Biochemist: What surface does the binder cover? The target is a bacterial SCP2 domain-containing protein, and the design is a 77-residue minibinder.

Target sequence: MDTKGPSVPTFLSEDHFILAHEGLNSDPGFLSVISNVELSVQFDVSGANGGDVSYYLKVADGSAETQLGSLDGVDVTVSSDYETSQAISKGELNVQMAFMTGKIKVGGNMAKIMMHQGVLNEYARVLSGLDIEY

Starting binder: SPVKILSKEELRVQFRELMGVFEESRRKIKEEPENLEEHMREFQRKRAKYMRILEPNEDTVLEAMEEEEAEEAEANQ

Backbone model:
Amino acid sequence: MDTKGPSVPTFLSEDHFILAHEGLNSDPGFLSVISNVELSVQFDVSGANGGDVSYYLKVADGSAETQLGSLDGVDVTVSSDYETSQAISKGELNVQMAFMTGKIKVGGNMAKIMMHQGVLNEYARVLSGLDIEY
Amino acid sequence: SPVKILSKEELRVQFRELMGVFEESRRKIKEEPENLEEHMREFQRKRAKYMRILEPNEDTVLEAMEEEEAEEAEANQ
């Protein structure tokens, strides 16, 4: 098999998060900011074409796990509509701007969110560099 | 300036002040959307000031806020 499949992953697909998982765990900047962090974040996106989509980021022991689905007992929840999630993924909307304007709704352990904004920033940066189809 | 050693309670106060700055900034952005970039810049500047104190004491801050949340939950039973 001398080439990857002919298409790039679709936004919020399982293949999207396979690519994201590999990208995060090979990105020196992201790995640097998570080295001493324990953080779990549940993302819920409303209004995608196939219905609502949930995925998570779990950071522990110097590495990360991100995939579709729900994780029990997360530190933080983040909710957004599809348009906002897409804009962030494209790098068109800054995560902190979305947070401060209320375009994303954040709940749970606010101390962890405020202390680890750098993790979310680097997560969004890595995802915005992925070759995916919108 | 030399790094001050802060007690757990002093760190709680610093974090609560940061949360106040955060909420004030969100209100200003809602009330003055035409000044969004100015309010964002001011928030980041103020946050950076608090983070110089809070970030070196991260574990203590997290513990303090977990203890405060647990105490409040028990008091409300």

Structural biologist: It covers a mostly helical patch rich in methionine. The target's Met97, Phe99, Met100, Met110, Ala111, Met114 and Met115 offer a hydrophobic surface, with polar groups from Gln96, His116 and Gln117. Three binder helices lie against it. All the structures and changes in binding discussed here are computed, and none is measured.

Biochemist: Which way do Gln44Asn and Val61Phe together shift the binder's affinity?

Structural biologist: Upward, with a large predicted gain. Val61, on helix 3, has no lasting contact with the target, whereas the larger Phe61 reaches the target's Ala111 and Met115. On helix 2, Asn44 keeps the hydrogen bond that Gln44 makes to target Gln96. Elsewhere, binder Phe15 picks up target Met110, while binder Leu54 loses target Met115. Burying hydrophobic surface under the new ring is a plausible explanation, but the two mutations arrive together, so neither can take sole credit. This mutant becomes the baseline.

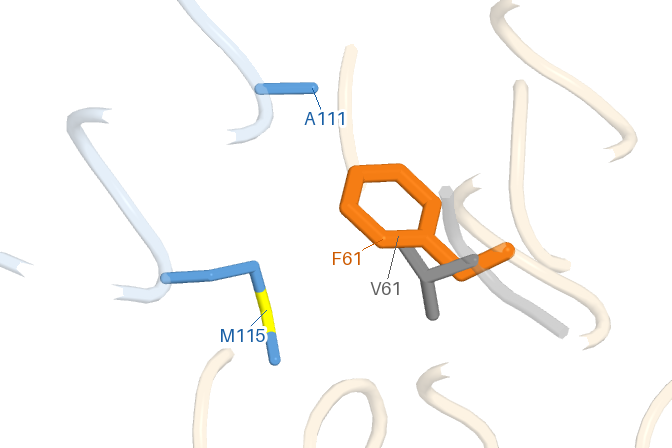
Val61Phe beside target Ala111 and Met115, with the old side chain gray, the new one orange and the target's residues blue. Throughout, dashed lines are the polar contacts of just the one model drawn; the text follows the consensus of the predictions, so the two can differ.

Biochemist: If that baseline carries Met40Tyr and Met65Trp, does binding get stronger?

Structural biologist: No, it is predicted to stay about the same. Tyr40 keeps the methionine's packing against target Gln96, Met97 and Met100, and adds hydrogen bonds to Asn94 and Gln96. Trp65 rests on target Ala111, just as Met65 does. The new hydrogen bonds may only repay the cost of taking polar groups out of water. Neither mutation is kept.

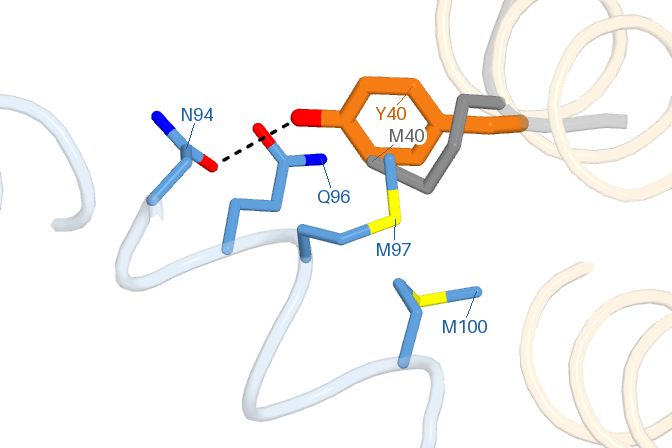
Met40Tyr with target Asn94, Gln96, Met97 and Met100.

Biochemist: Is binding better after Phe15Leu, or not?

Structural biologist: It is predicted to be far worse. Phe15, on helix 1, lies across target Met110, Ala111 and Met114. With leucine, the binder cannot be placed reliably on the target, so there are no new contacts to interpret. Presumably the smaller, branched side chain cannot replace the broad face of the ring.

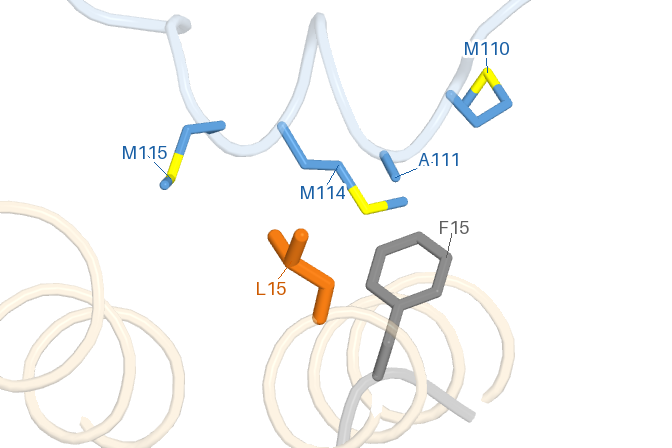
Phe15Leu with target Met110, Ala111, Met114 and Met115.

Biochemist: How would you describe the impact of Arg26Met?

Structural biologist: Negative, according to the prediction. Both side chains pack from helix 1 against target Met100, and binder Leu54 even regains target Met115. The contacts don't explain the loss, though arginine's charged, hydrogen-bonding tip may matter.

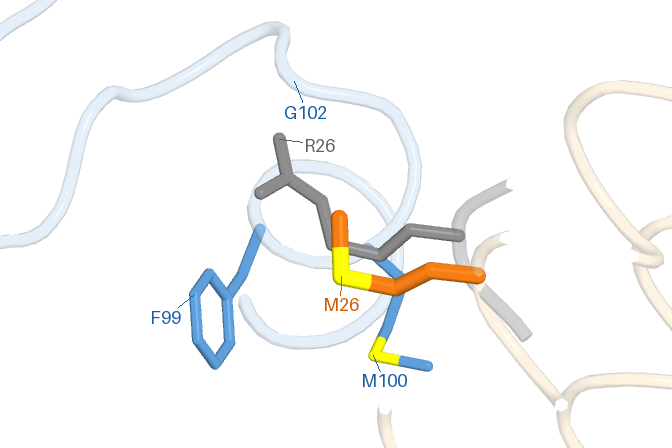
Arg26Met with target Phe99, Met100 and Gly102.

Biochemist: Predict the direction in which Phe22Ser with Arg26Phe shifts affinity.

Structural biologist: Downward; affinity is expected to drop. Phe22, on helix 1, nestles against target Phe99, Met100 and Met114, while the small, polar Ser22 only grazes the two methionines. Phe26 keeps the contact with target Met100 and adds Phe99, which apparently does not compensate. Since position 26 is sensitive on its own, either mutation could contribute.

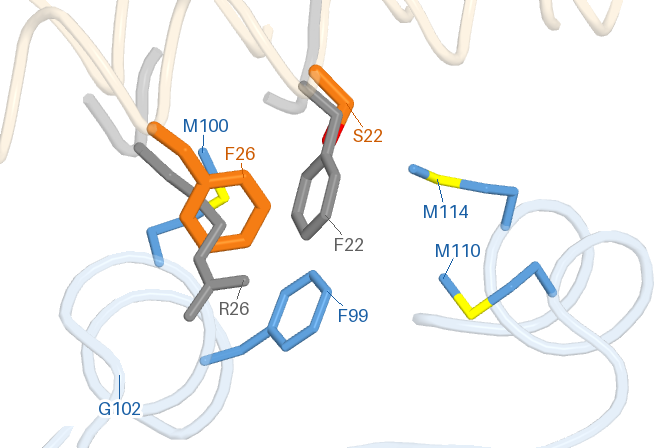
Arg26Phe and Phe22Ser with target Phe99, Met100, Gly102, Met110 and Met114.

Biochemist: If the binder carries Arg47Pro, does it bind more strongly?

Structural biologist: No, modelled binding weakens sharply. Arg47 hydrogen-bonds to the backbone of target Met114 and to Gln117, against which it also packs. Proline holds none of these contacts. It also lacks the backbone NH that a helix needs, so it may distort helix 2. That would fit the losses farther away, where binder Met19 leaves target Met110 and binder Phe22 leaves target Phe99 and Met100.

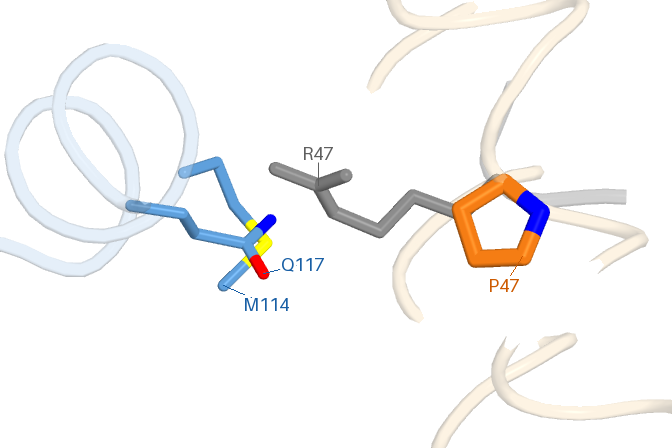
Arg47Pro with target Met114 and Gln117.

Biochemist: Is binding better after Arg26Thr?

Structural biologist: No, it is predicted to be worse. Threonine still touches target Met100, so again the contacts give no reason. A long nonpolar replacement and a short polar one both fall short, suggesting that arginine supplies something beyond packing.

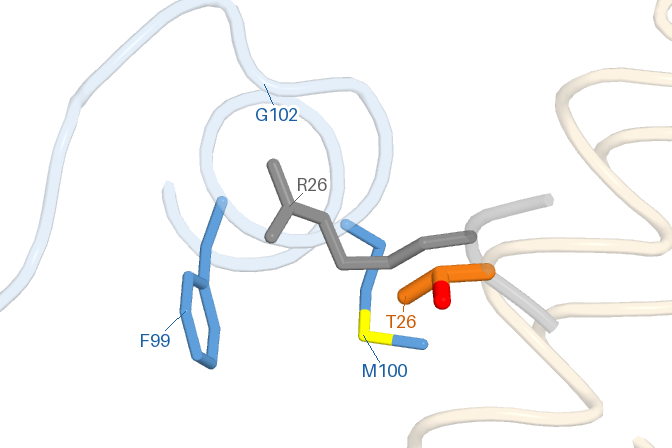
Arg26Thr with target Phe99, Met100 and Gly102.

Biochemist: What is the impact of Ser25Tyr with Leu62Val?

Structural biologist: Strongly negative, as computed. Tyr25, like the serine, only brushes target Met100. On helix 3, Leu62 sits against target Ala111, which the shorter valine scarcely reaches. Binder Asn44 also loses its hydrogen bond to target Gln96, and binder Met51 comes off target Met115. Valine's shorter reach and lower helix propensity could unsettle the fit, but the tyrosine cannot be excluded.

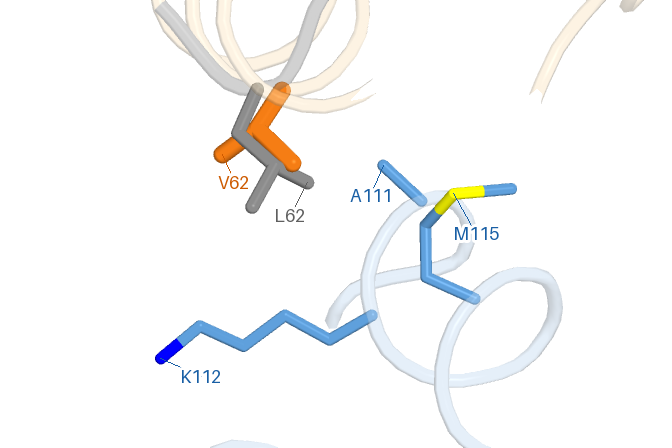
Leu62Val with target Ala111, Lys112 and Met115.

Biochemist: In which direction does Leu18Phe move affinity?

Structural biologist: Neither; predicted affinity is about unchanged. Leucine and phenylalanine both pack from helix 1 against target Met114, and in the mutant the binder's Met51 and Leu54 touch it too. There seems to be room for a ring but little reward for one, so Leu18 stays.

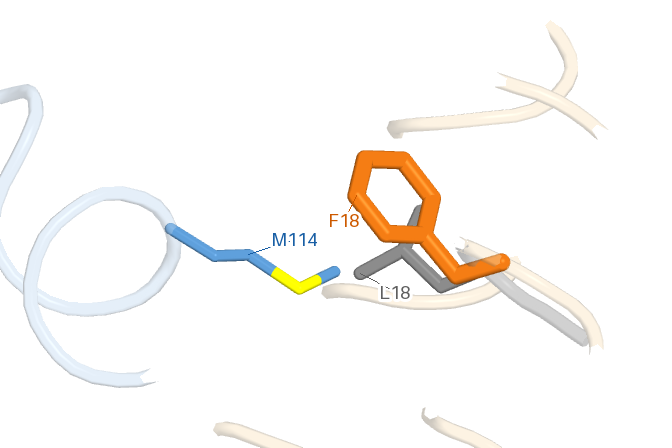
Leu18Phe with target Met114.

Biochemist: Would Phe43Gln with Met51Asp strengthen binding?

Structural biologist: No, it is expected to weaken greatly. In the baseline, these helix 2 residues cover target Met100 and Met115, respectively. The mutant has no trustworthy bound arrangement. An amide and a carboxylate are probably poor partners for methionine side chains, although their separate effects are unknown.

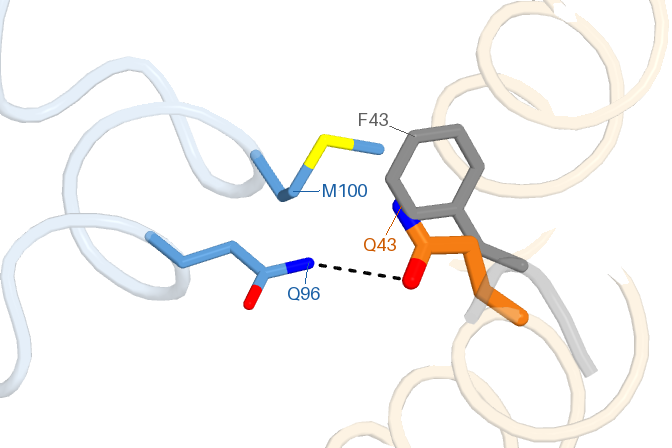
Phe43Gln with target Gln96 and Met100.

Biochemist: Is binding better with Leu18Pro, or not?

Structural biologist: It comes out far worse in the prediction. Leu18 rests on target Met114, but with proline it is uncertain how the binder sits at all. A likely cause is disruption of helix 1, which also presents Phe15 and Phe22 to the target.

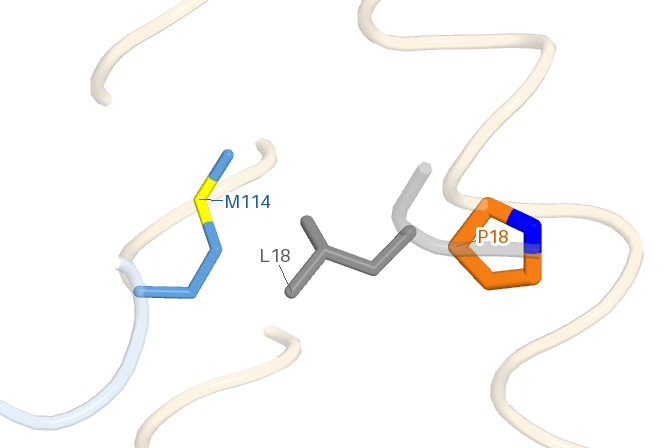
Leu18Pro, laid onto the earlier design's pose, with target Met114.

Biochemist: And how would you describe the effect of Leu18Asp?

Structural biologist: Negative; computed binding falls, though less than with proline. Asp18 still contacts target Met114, and new contacts appear, including a hydrogen bond from binder Arg26 to the backbone of target Phe99. The cost of putting a charge against methionine probably outweighs them. Taken together, the mutants at 18 suggest a need for a hydrophobic residue that suits a helix.

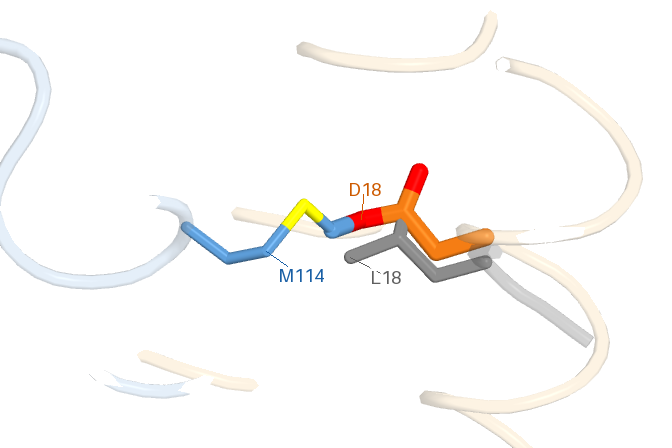
Leu18Asp with target Met114.

Biochemist: Which way does affinity go with Leu36Phe and Phe61Asp?

Structural biologist: Steeply downward, by the prediction. Phe36 extends the leucine's contact with target Met97 to Asn94 and Gln96, but Asp61 gives up the ring's hold on target Ala111 and Met115. Binder Phe15, Met40 and Asn44 also lose interactions with target Met114, Met97 and Gln96, respectively. This fits an important role for Phe61 without isolating it.

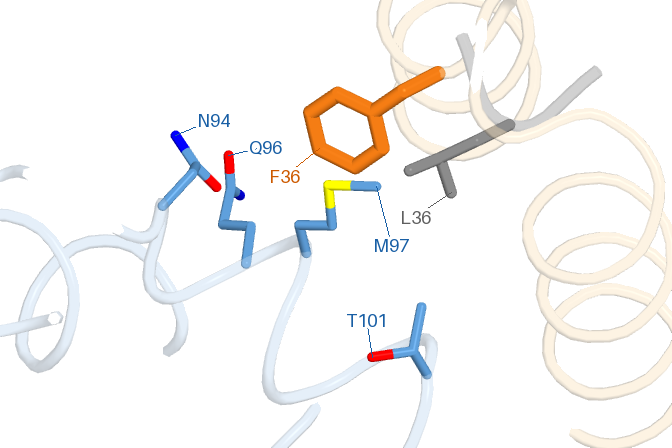
Leu36Phe with target Asn94, Gln96, Met97 and Thr101.

Biochemist: If the binder carries Met19Phe, does binding get stronger?

Structural biologist: No, it is expected to remain much the same. In the baseline, Met19 reaches from helix 1 to target Met110 and Met114, while phenylalanine meets only Met110. Other binder residues cover Met114, which may be why the swap is tolerated. It isn't carried forward.

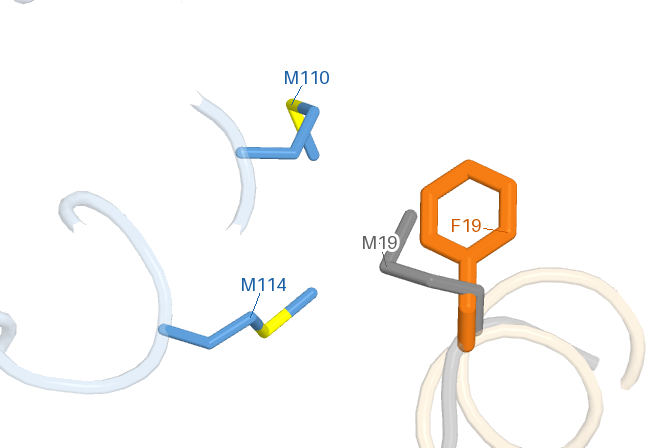
Met19Phe with target Met110 and Met114.

Biochemist: Is binding better after Phe15Leu combined with Asn44Gln?

Structural biologist: No, predicted binding is far worse. Leu15 loses target Met110 and Ala111 and only skims Met114, while the restored Gln44 still hydrogen-bonds to target Gln96. Phe15Leu causes a large drop alone, so it is probably responsible here, and we learn little about position 44.

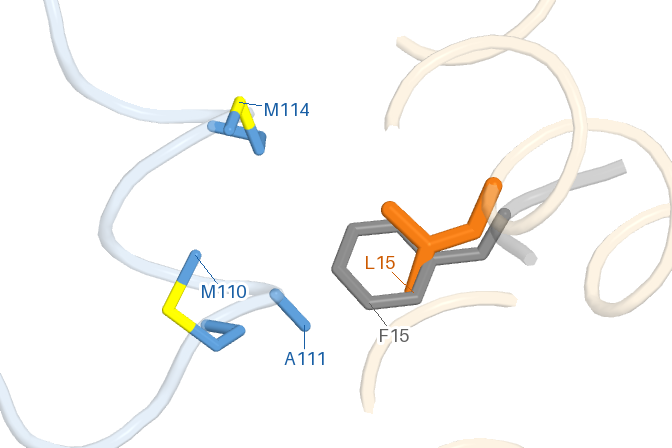
Phe15Leu with target Met110, Ala111 and Met114.

Biochemist: What impact do Ser25Leu and Glu58Asn have?

Structural biologist: A negative one on modelled binding. Position 25 remains at the fringe of target Met100, and Asn58, on helix 3, packs against target Met115 as the glutamate does. Binder Phe43 gains target Gln96. These contacts don't account for the decline; the lost charge or asparagine's weaker helix preference might.

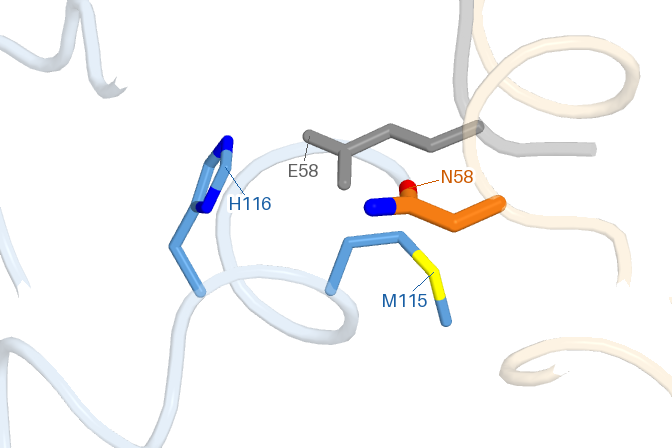
Glu58Asn with target Met115 and His116.

Biochemist: Predict how Phe15Tyr with Glu55Trp shifts affinity.

Structural biologist: Downward; the computed affinity drops. Glu55 hardly reaches target Met115, whereas Trp55 packs against it and hydrogen-bonds to its backbone. Tyr15, however, keeps target Ala111 and Met114 but loses Met110. Its hydroxyl may be unwelcome in that nonpolar site, though the tryptophan could carry a cost of its own.

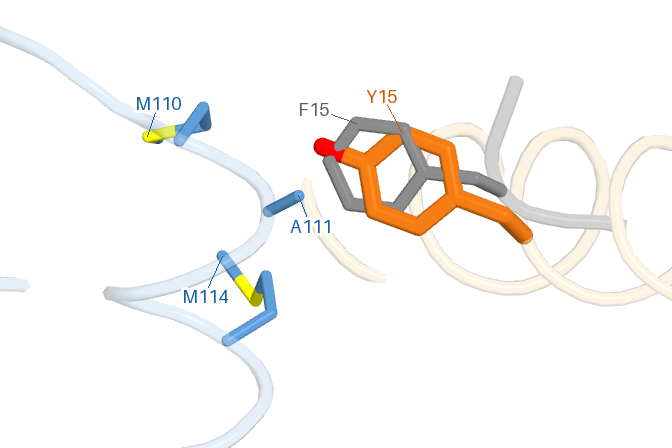
Phe15Tyr with target Met110, Ala111 and Met114.

Biochemist: Would Leu36Glu make binding stronger?

Structural biologist: Yes, it is predicted to get stronger. Glu36, at the start of helix 2, lies against target Met97 as the leucine does. Binder Ile29 gains target Met97, while binder Met40 loses target Met100. The contacts offer no clear cause. Glutamate may pack through its methylene groups while leaving its charge in water, and a negative charge generally suits the first turn of a helix. This mutant is the new baseline.

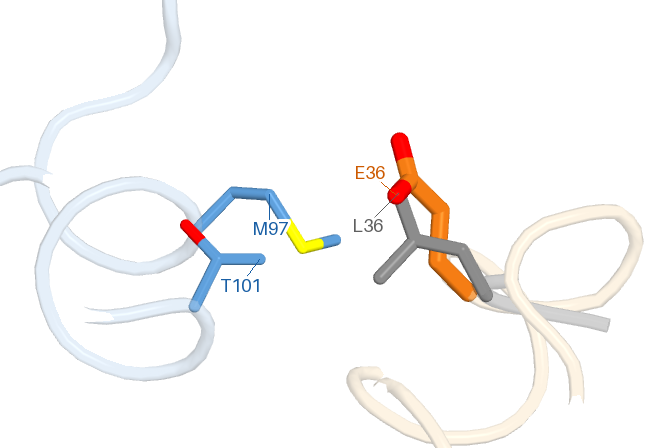
Leu36Glu with target Met97 and Thr101.

Biochemist: From that baseline, is binding better after Asn35Lys?

Structural biologist: No, the prediction is worse. Neither side chain at this loop position makes lasting contact with the target, but binder Ile29 loses target Met97. The effect may be indirect, through the loop that joins helices 1 and 2.

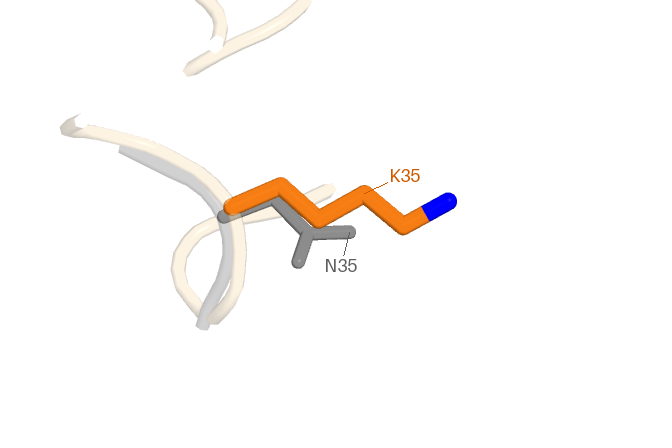
Asn35Lys, with no target residue close enough to be drawn.

Biochemist: Which design comes out best overall?

Structural biologist: The one carrying Leu36Glu, Gln44Asn and Val61Phe. It is predicted to bind far better than the starting design, and its interface is modelled with confidence.

Final binder: SPVKILSKEELRVQFRELMGVFEESRRKIKEEPENEEEHMREFNRKRAKYMRILEPNEDTFLEAMEEEEAEEAEANQ

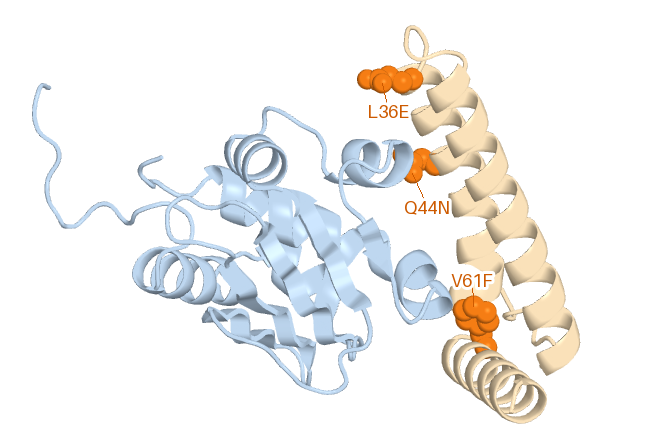
The whole final complex, with the target pale blue, the binder pale orange and the side chains that differ from the start as orange spheres.

Biochemist: So what does this target want from a binder?

Structural biologist: The predictions favor broad hydrophobic cover of its methionines, especially by aromatic rings. Binder Phe15 spans target Met110, Ala111 and Met114, and leucine is a poor substitute. Binder Phe22 covers target Phe99, Met100 and Met114, Phe43 meets Met100, and Phe61 covers Ala111 and Met115, though the evidence for these three comes from paired mutations, as it does for keeping Met51 and Leu62. Position 18 accepts leucine or phenylalanine, and 19 accepts methionine or phenylalanine.

Around that core, they favor polar binder residues: Arg26 against target Met100, Arg47 bonded to the backbone of target Met114, an amide at 44 for target Gln96, and Glu36 beside target Met97, with Asn35 kept in the loop. They disfavor proline in the contact helices, smaller side chains in place of the rings, and aspartate facing the hydrophobic patch. Extra contacts or hydrogen bonds alone do not reliably improve predicted binding.